# Designing a minibinder for a MoaD/ThiS family protein

The site on this MoaD/ThiS family protein from Flavobacteriales poses a mixed chemical problem. Aromatic rings, prolines and leucines lie beside positively charged side chains and exposed backbone. A binder has to cover the nonpolar patches while leaving the polar groups access to water or to a suitable partner.

Target sequence: MKLVVKYFGAIAEYLEMSEEHWELEVSSSMQVREVLESRHPGLKEFTYAVSVNRKLSDVLTDSEENVEIAVLPPFAGG

Starting binder, 84 residues: SEEVAEALFLLRNLEANLIFGKPPFTIEQLEIVFDIAENLLKEIKEIDDEILDRFARVAEIGKEKGFDVSEFEKVVEEKRKENQ

Here is the predicted structure of the unmutated complex.
Amino acid sequence: MKLVVKYFGAIAEYLEMSEEHWELEVSSSMQVREVLESRHPGLKEFTYAVSVNRKLSDVLTDSEENVEIAVLPPFAGG
Amino acid sequence: SEEVAEALFLLRNLEANLIFGKPPFTIEQLEIVFDIAENLLKEIKEIDDEILDRFARVAEIGKEKGFDVSEFEKVVEEKRKENQ
Repeated sequence: MKLVVKYFGAIAEYLEMSEEHWELEVSSSMQVREVLESRHPGLKEFTYAVSVNRKLSDVLTDSEENVEIAVLPPFAGG
Repeated sequence: SEEVAEALFLLRNLEANLIFGKPPFTIEQLEIVFDIAENLLKEIKEIDDEILDRFARVAEIGKEKGFDVSEFEKVVEEKRKENQ
């Protein structure tokens, strides 16, 4: 499975990147947050939402070969 | 509900960017957030007209800035009809 991971707002600033590419083996299902926080432990300190192919979800399945992940922090005030 | 909380999260991101200009999302980023919000609204069972009005407002501003929000607007109006 090939993924493009897109980071928004303060998370993109923290990581100093807006986009990352992954290649993963998914046998049945996998928690996206677990992979994100394993690769970027500092994300544990953020509140954020995750989308999978433009639908809010934290679960990857083996049903797709190419997946888009978006990582959305909350609005940080006005 | 959890779905309403998610809708408000997305709405606040759109309002912050489109109305207040912070944080400055790219065109691609705004399109992604609008698509996520559209998909959530299609599946949400109950949502207040007040929240739908706010989504309609950000869609109107998005249209003024050149985004194609026609499908998103249809989803918002379909949800209003479900509330009637």

All structures and outcomes here are computed, and none has been checked by experiment.

The binder meets the target through its first two helices and the loop between them. Every swap is in the binder, and each variant is built on and compared with the baseline, the best design up to that point.

## 1. Ile27Glu

Ile27, in helix 2, has no steady contact with the target. Swapping it for glutamate is expected to leave binding about as it is. Glu27 finds no partner either, which probably explains why so different a side chain matters so little. The baseline stays.

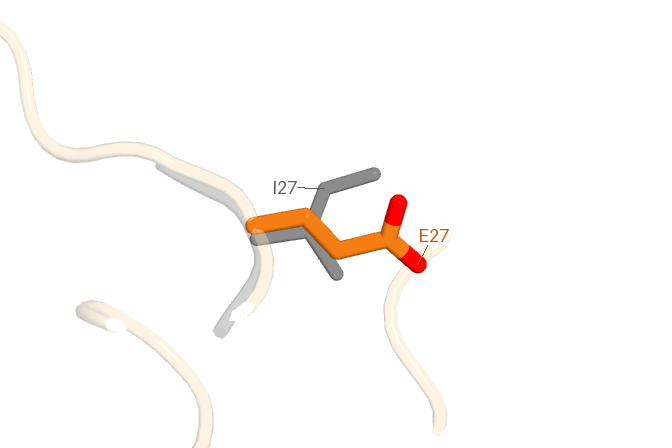
Ile27Glu has no target residue near enough to draw; close-ups show the old side chain in gray, the new one in orange and target residues in blue. The close-ups each come from a single predicted structure, whose polar contacts are dashed; the discussion ignores those that don't recur across predictions.

## 2. Pro24Thr

Pro24 sits in the loop, without a steady target contact. With threonine here, the binder likely ranks above the baseline, and the swap is carried forward.

Thr24 only grazes target Gly9. However, binder Phe25 now packs on that glycine, and binder Gln29 hydrogen-bonds to the backbone of target Tyr7. Removing the rigid proline may let these neighbours settle closer.

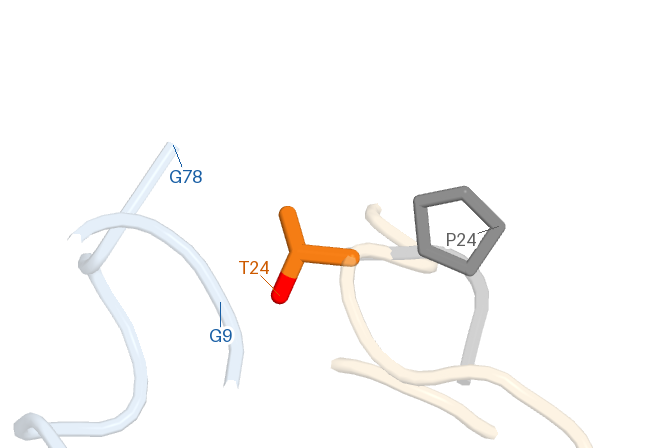
Pro24Thr, with target Gly9 and Gly78.

## 3. Phe9Tyr, Asn13Ile, Glu60Lys and Ile61Val

In helix 1, Phe9 packs on target Ala49, Leu72, Pro73 and Pro74, and Asn13 on target Phe75. Glu60 and Ile61, in helix 3, make no steady target contact. The prediction is that binding goes up, and all four swaps join the baseline.

Tyr9 keeps most of the ring packing and adds hydrogen bonds to the backbone of target Ala49 and Leu72. Ile13 brushes target Pro73 and Phe75, while Lys60 and Val61 remain clear of the interface. The tyrosine hydroxyl is a plausible source of the gain, but its share cannot be separated.

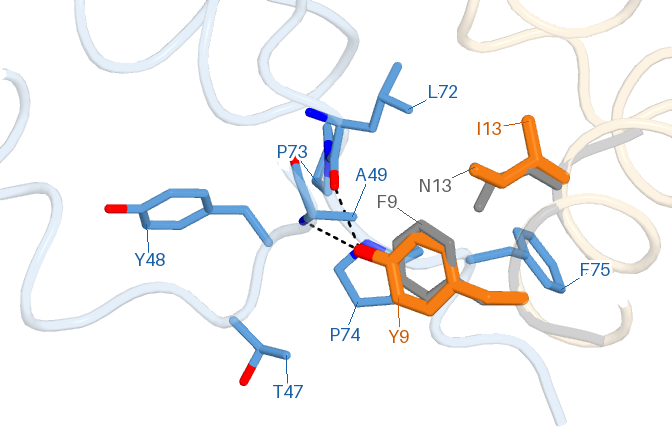
Phe9Tyr and Asn13Ile, with target Ala49, Leu72, Pro73, Pro74 and Phe75.

## 4. Ile32Asp

Ile32, in helix 2, packs on target Phe8 and Arg54. The aspartate form is predicted to grip the target far less tightly and is set aside.

Asp32 still touches both residues and even forms salt bridges with target Lys6 and Arg54. These probably cannot repay the cost of stripping water from a carboxylate and placing it against a phenyl ring.

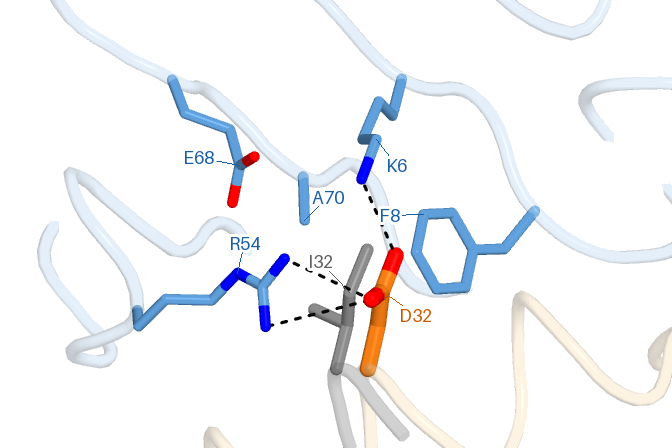
Ile32Asp, with target Lys6, Phe8 and Arg54.

## 5. Tyr9Leu, Arg12Lys, Asp35Ser and Ile36Val

Tyr9 supplies ring packing and backbone hydrogen bonds, and Arg12 grazes target Phe75. In helix 2, Asp35 forms a salt bridge with target Arg54, and Ile36 packs on target Ser51, Arg54 and Leu56. With these swaps, the modelled binder holds the target much less firmly, so none is kept.

Leu9 retains only packing on target Pro74, and Ser35 loses the salt bridge. Lys12 and Val36 keep their predecessors' partners. Elsewhere, binder Leu10 leaves target Leu56 and binder Gln29 loses its bond to target Tyr7. The lost polar contacts may add up, though no single swap can be blamed.

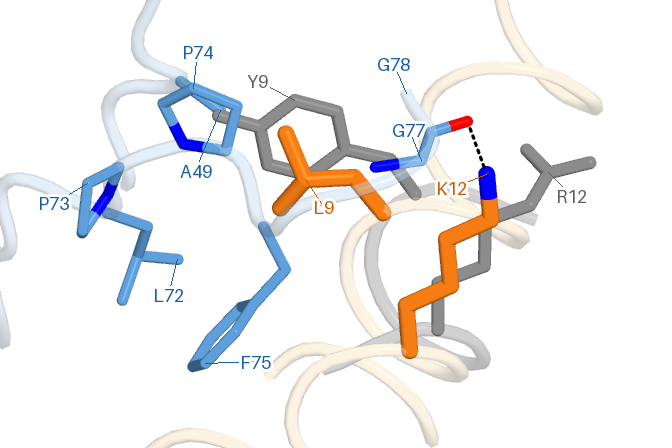
Tyr9Leu and Arg12Lys, with target Ala49, Leu72, Pro73, Pro74 and Phe75.

## 6. Glu6Gln

Glu6, in helix 1, packs on target Leu56. Glutamine here is predicted to be roughly neutral for binding, and the baseline stands. Gln6 makes the same contact, suggesting that it depends on the side chain's carbon stem rather than its charge.

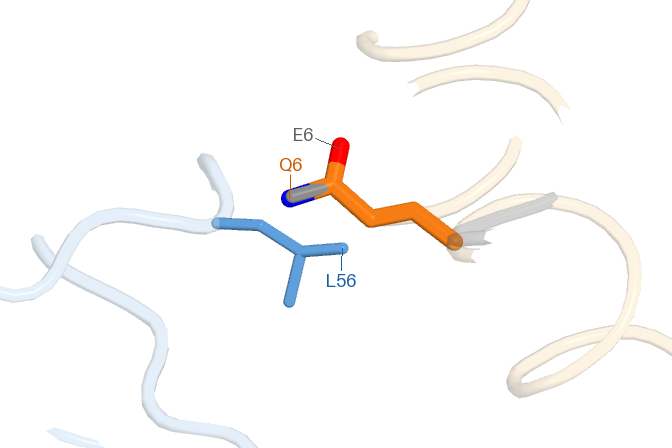
Glu6Gln, with target Leu56.

## 7. Phe25Leu, Asp35Tyr, Asn39Leu and Glu43Tyr

Phe25 packs on target Phe8, Gly9 and Pro73. Along helix 2, Asp35 pairs with target Arg54, Asn39 hydrogen-bonds to that arginine's backbone and packs on target Lys55, and Glu43 forms a salt bridge with the lysine. The swaps are expected to weaken binding greatly and are dropped.

The variant has no reliable bound arrangement, so its contacts cannot be read. Removing the loop's ring along with the polar partners of the basic patch may simply take away too much.

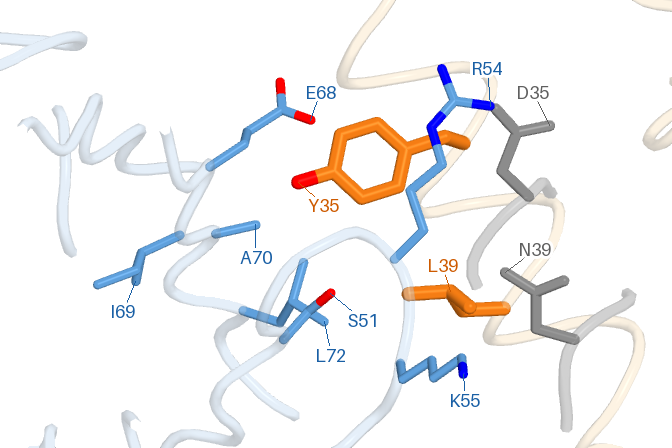
Asp35Tyr and Asn39Leu, with target Ser51, Arg54 and Lys55.

## 8. Ile36Pro

Ile36 lies against target Ser51, Arg54 and Leu56. With proline here, the binder likely ranks below the baseline, which keeps its isoleucine.

Pro36 reaches only Arg54. Binder Phe25 also loses target Gly9 and Pro73, and binder Gln29 loses its bond to target Tyr7. Proline cannot donate a helical backbone hydrogen bond, so distortion of helix 2 could explain these distant losses.

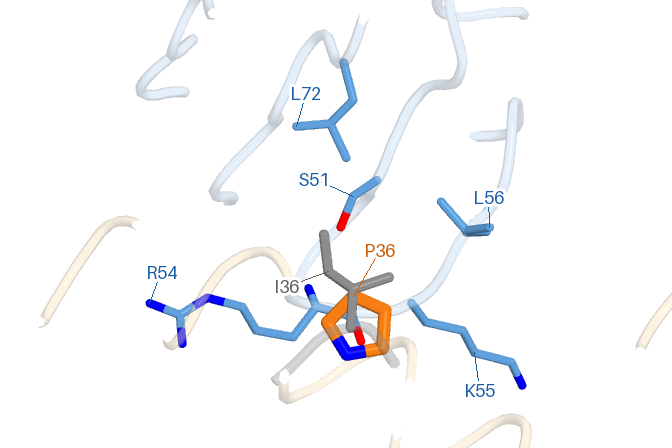
Ile36Pro, with target Ser51, Arg54 and Leu56.

## 9. Gln29Tyr

Gln29, in helix 2, packs on target Phe8 and bonds to the backbone of target Tyr7. For tyrosine, the forecast is that binding stays about flat, so Gln29 remains.

Tyr29 packs on target Phe8, Leu72 and Pro73, and bonds to the Pro73 backbone instead. Binder Ile36 gains target Leu72, while binder Val33 loses target Phe8. The gains and losses appear to cancel.

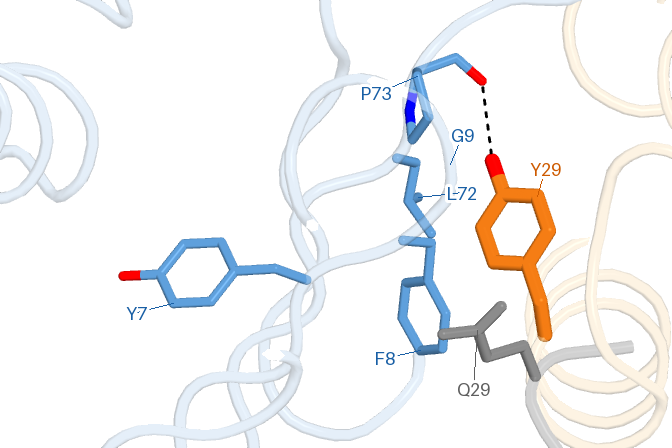
Gln29Tyr, with target Tyr7, Phe8, Leu72 and Pro73.

## 10. Phe25Tyr

The loop's Phe25 rests on target Phe8, Gly9 and Pro73. The tyrosine form is predicted to grip more tightly and becomes the baseline.

Tyr25 preserves that packing and adds a hydrogen bond to the Pro73 backbone, while binder Ile36 picks up target Leu72. The ring seems already well placed, so a hydroxyl can add a bond without sacrificing fit.

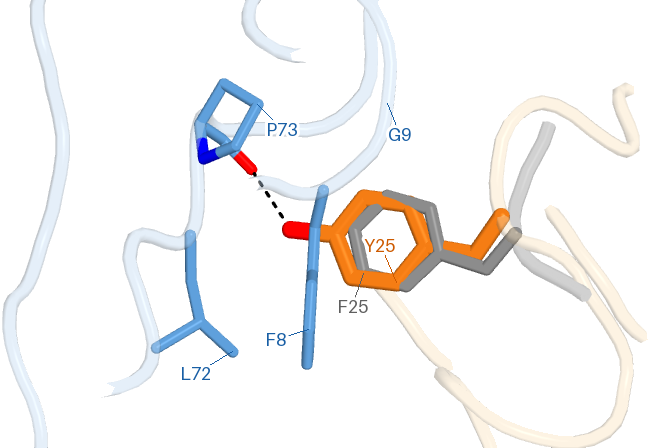
Phe25Tyr, with target Phe8, Gly9, Leu72 and Pro73.

## 11. Glu6Lys, Val33Glu, Asp35Ser and Asn39Gln

Glu6 touches target Leu56, Val33 in helix 2 packs on target Phe8, and Asp35 and Asn39 engage target Arg54. With these swaps, the computed hold on the target is far weaker, and the baseline is unchanged.

The new lysine keeps the Leu56 contact, but Glu33 leaves Phe8 and merely skims target Leu72. Ser35 trades the salt bridge for a hydrogen bond, and Gln39 loses the backbone bond. Binder Tyr25 slips off target Phe8 and Gly9. Poorer cover of Phe8 and looser pairing with Arg54 may both contribute, despite a new salt bridge from binder Glu28 to target Lys6.

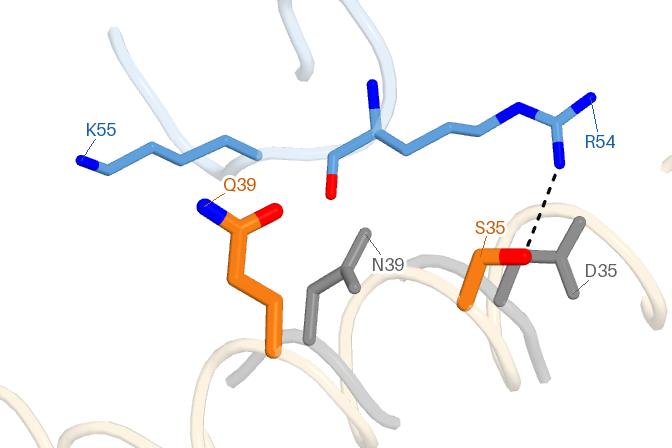
Asp35Ser and Asn39Gln, with target Arg54 and Lys55.

## 12. Thr24Asn, Tyr25Leu, Asp35Glu and Leu40Gln

Thr24 grazes target Gly9, Tyr25 spans target Phe8, Gly9 and Pro73, and Asp35 pairs with target Arg54. Leu40, in helix 2, has no steady target contact. This combination is predicted to be detrimental to binding and is not adopted.

Asn24 and Glu35 preserve the old contacts, and Gln40 just reaches target Leu56. Leu25 keeps only Phe8, giving up the backbone bond to Pro73, and binder Gln29 loses a bond to the Gly9 backbone. The missing tyrosine is a likely contributor, although this variant does not isolate it.

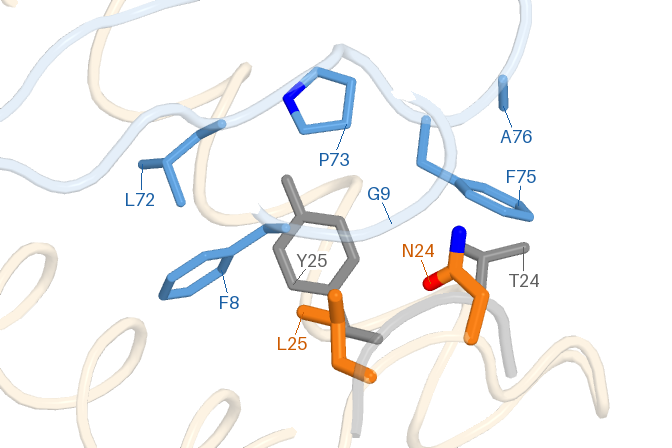
Tyr25Leu and Thr24Asn, with target Phe8, Gly9 and Pro73.

## 13. Gln29Tyr

Gln29, now alongside binder Tyr25, packs on target Phe8 and bonds to the backbone of target Tyr7 and Gly9. In this setting, tyrosine is expected to weaken binding, and the baseline keeps Gln29.

Tyr29 makes the same contacts as in variant 9, including the bond to target Pro73. Tyr25 loses its own bond to Pro73 and its packing on Phe8. The tyrosines apparently compete for one spot, which would explain why the swap was neutral beside Phe25.

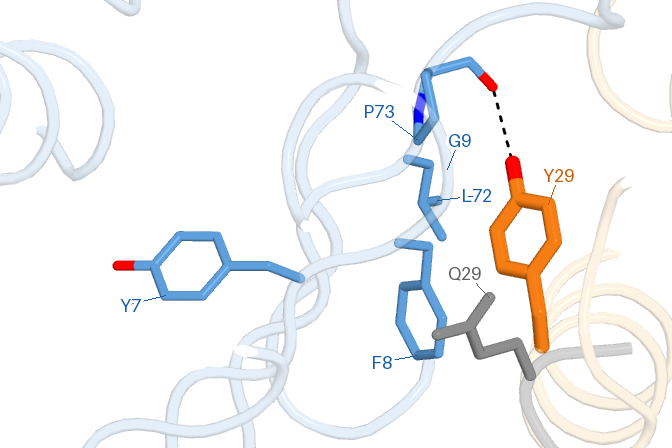
Gln29Tyr, with target Tyr7, Phe8, Gly9 and Pro73.

## 14. Ile36Trp

Ile36 now packs on target Ser51, Arg54, Leu56 and Leu72. With tryptophan, the binder likely ranks far below the baseline, and the swap is discarded.

Trp36 keeps those partners, adds target Lys55 and bonds to the Arg54 backbone, but the binder shifts on the target. Binder Tyr9, Leu10 and Ile32 lose packing on target Pro73, Leu56 and Arg54, respectively. The indole is probably too bulky, gaining local contacts at the expense of the overall fit.

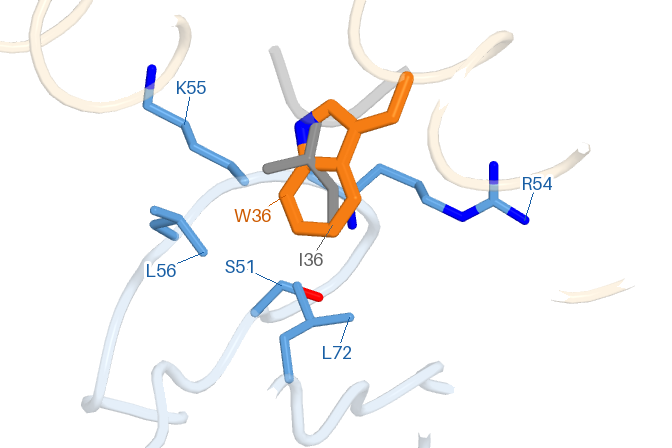
Ile36Trp, with target Ser51, Arg54, Lys55, Leu56 and Leu72.

## 15. Tyr9Met, Ala16Leu, Tyr25Pro and Val33Ala

Both tyrosines pack on the target and bond to its backbone. Ala16, in helix 1, touches target Phe75, and Val33 touches target Phe8. The prediction is that binding drops sharply, so none of the swaps carries forward.

The binder changes position. Met9 retains only packing on target Ala49, while Pro25 and Ala33 have no steady contact. Leu16 keeps Phe75 and reaches target Ala76, presumably too little to offset losses elsewhere.

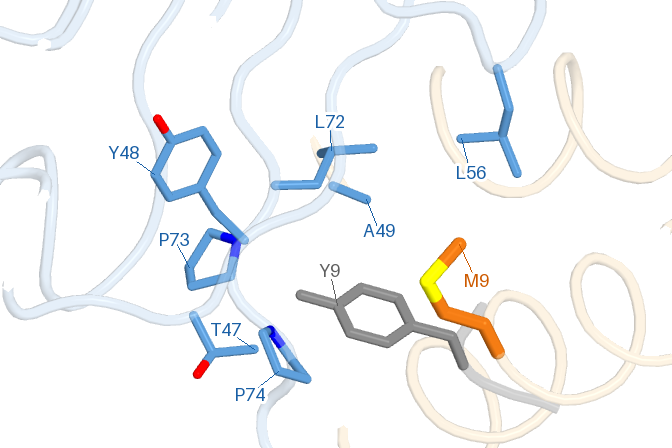
Tyr9Met, with target Ala49, Leu72, Pro73 and Pro74.

## 16. Tyr9Val, Gln29Met, Ile32Asp and Asn39Asp

Tyr9, Gln29 and Asn39 all hydrogen-bond to the target backbone, and Ile32 covers target Phe8 and Arg54. This form is predicted to grip far less tightly and does not replace the baseline.

No dependable binding position emerges. Ile32Asp was already costly alone, and the other swaps remove side-chain hydrogen-bond donors, which may compound the loss.

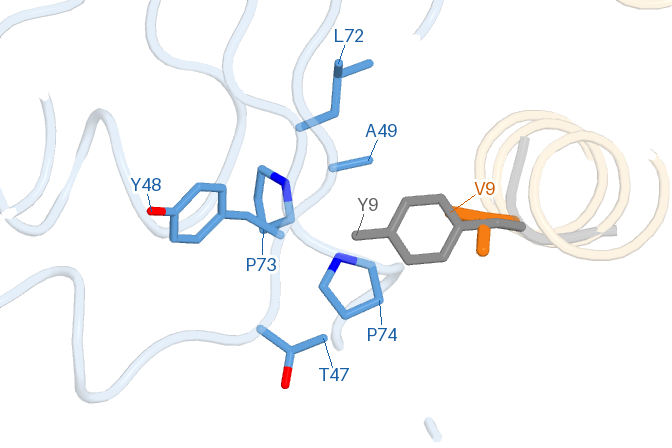
Tyr9Val, with the variant laid onto the earlier design's pose beside target Ala49, Leu72, Pro73 and Pro74.

## The resulting design

The best design is variant 10, carrying Phe9Tyr, Asn13Ile, Pro24Thr, Phe25Tyr, Glu60Lys and Ile61Val. It is predicted to bind far better than the starting binder, and its interface is modelled with confidence.

Final sequence: SEEVAEALYLLRILEANLIFGKPTYTIEQLEIVFDIAENLLKEIKEIDDEILDRFARVAKVGKEKGFDVSEFEKVVEEKRKENQ

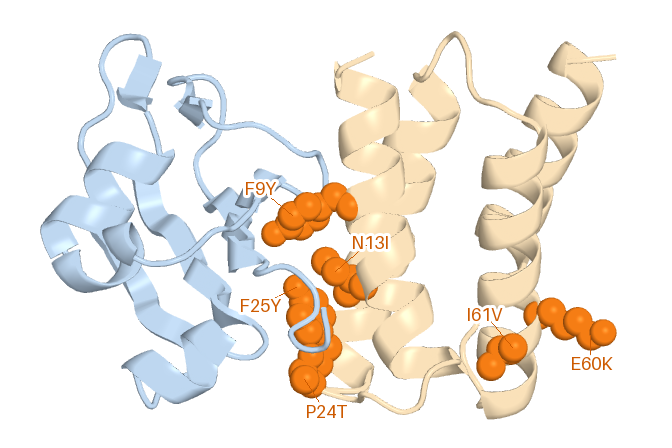
The final complex, with the target pale blue, the binder pale orange and side chains that differ from the start as orange spheres.

## What this target wants

The predictions favor rings that both pack and hydrogen-bond to the backbone around target Leu72 and Pro73. Tyrosine does this at binder positions 9 and 25, though only at 25 is its benefit isolated. Threonine is preferred to proline at 24, and Gln29 complements Tyr25 by bonding to target Tyr7 and Gly9.

Along helix 2, they favor moderately sized nonpolar side chains: Ile32 and Val33 over target Phe8, and Ile36 against target Leu56 and Leu72. Binder Asp35, Asn39 and Glu43 supply polar partners for target Arg54 and Lys55. Positions 33, 35, 39 and 43 were changed only in groups, so their individual worth is uncertain. Positions 6 and 27 tolerate glutamine and glutamate, respectively.

The predictions argue against aspartate at 32, proline or tryptophan at 36, and a tyrosine at 29 crowding Tyr25. New contacts are favored when they leave the surrounding fit intact.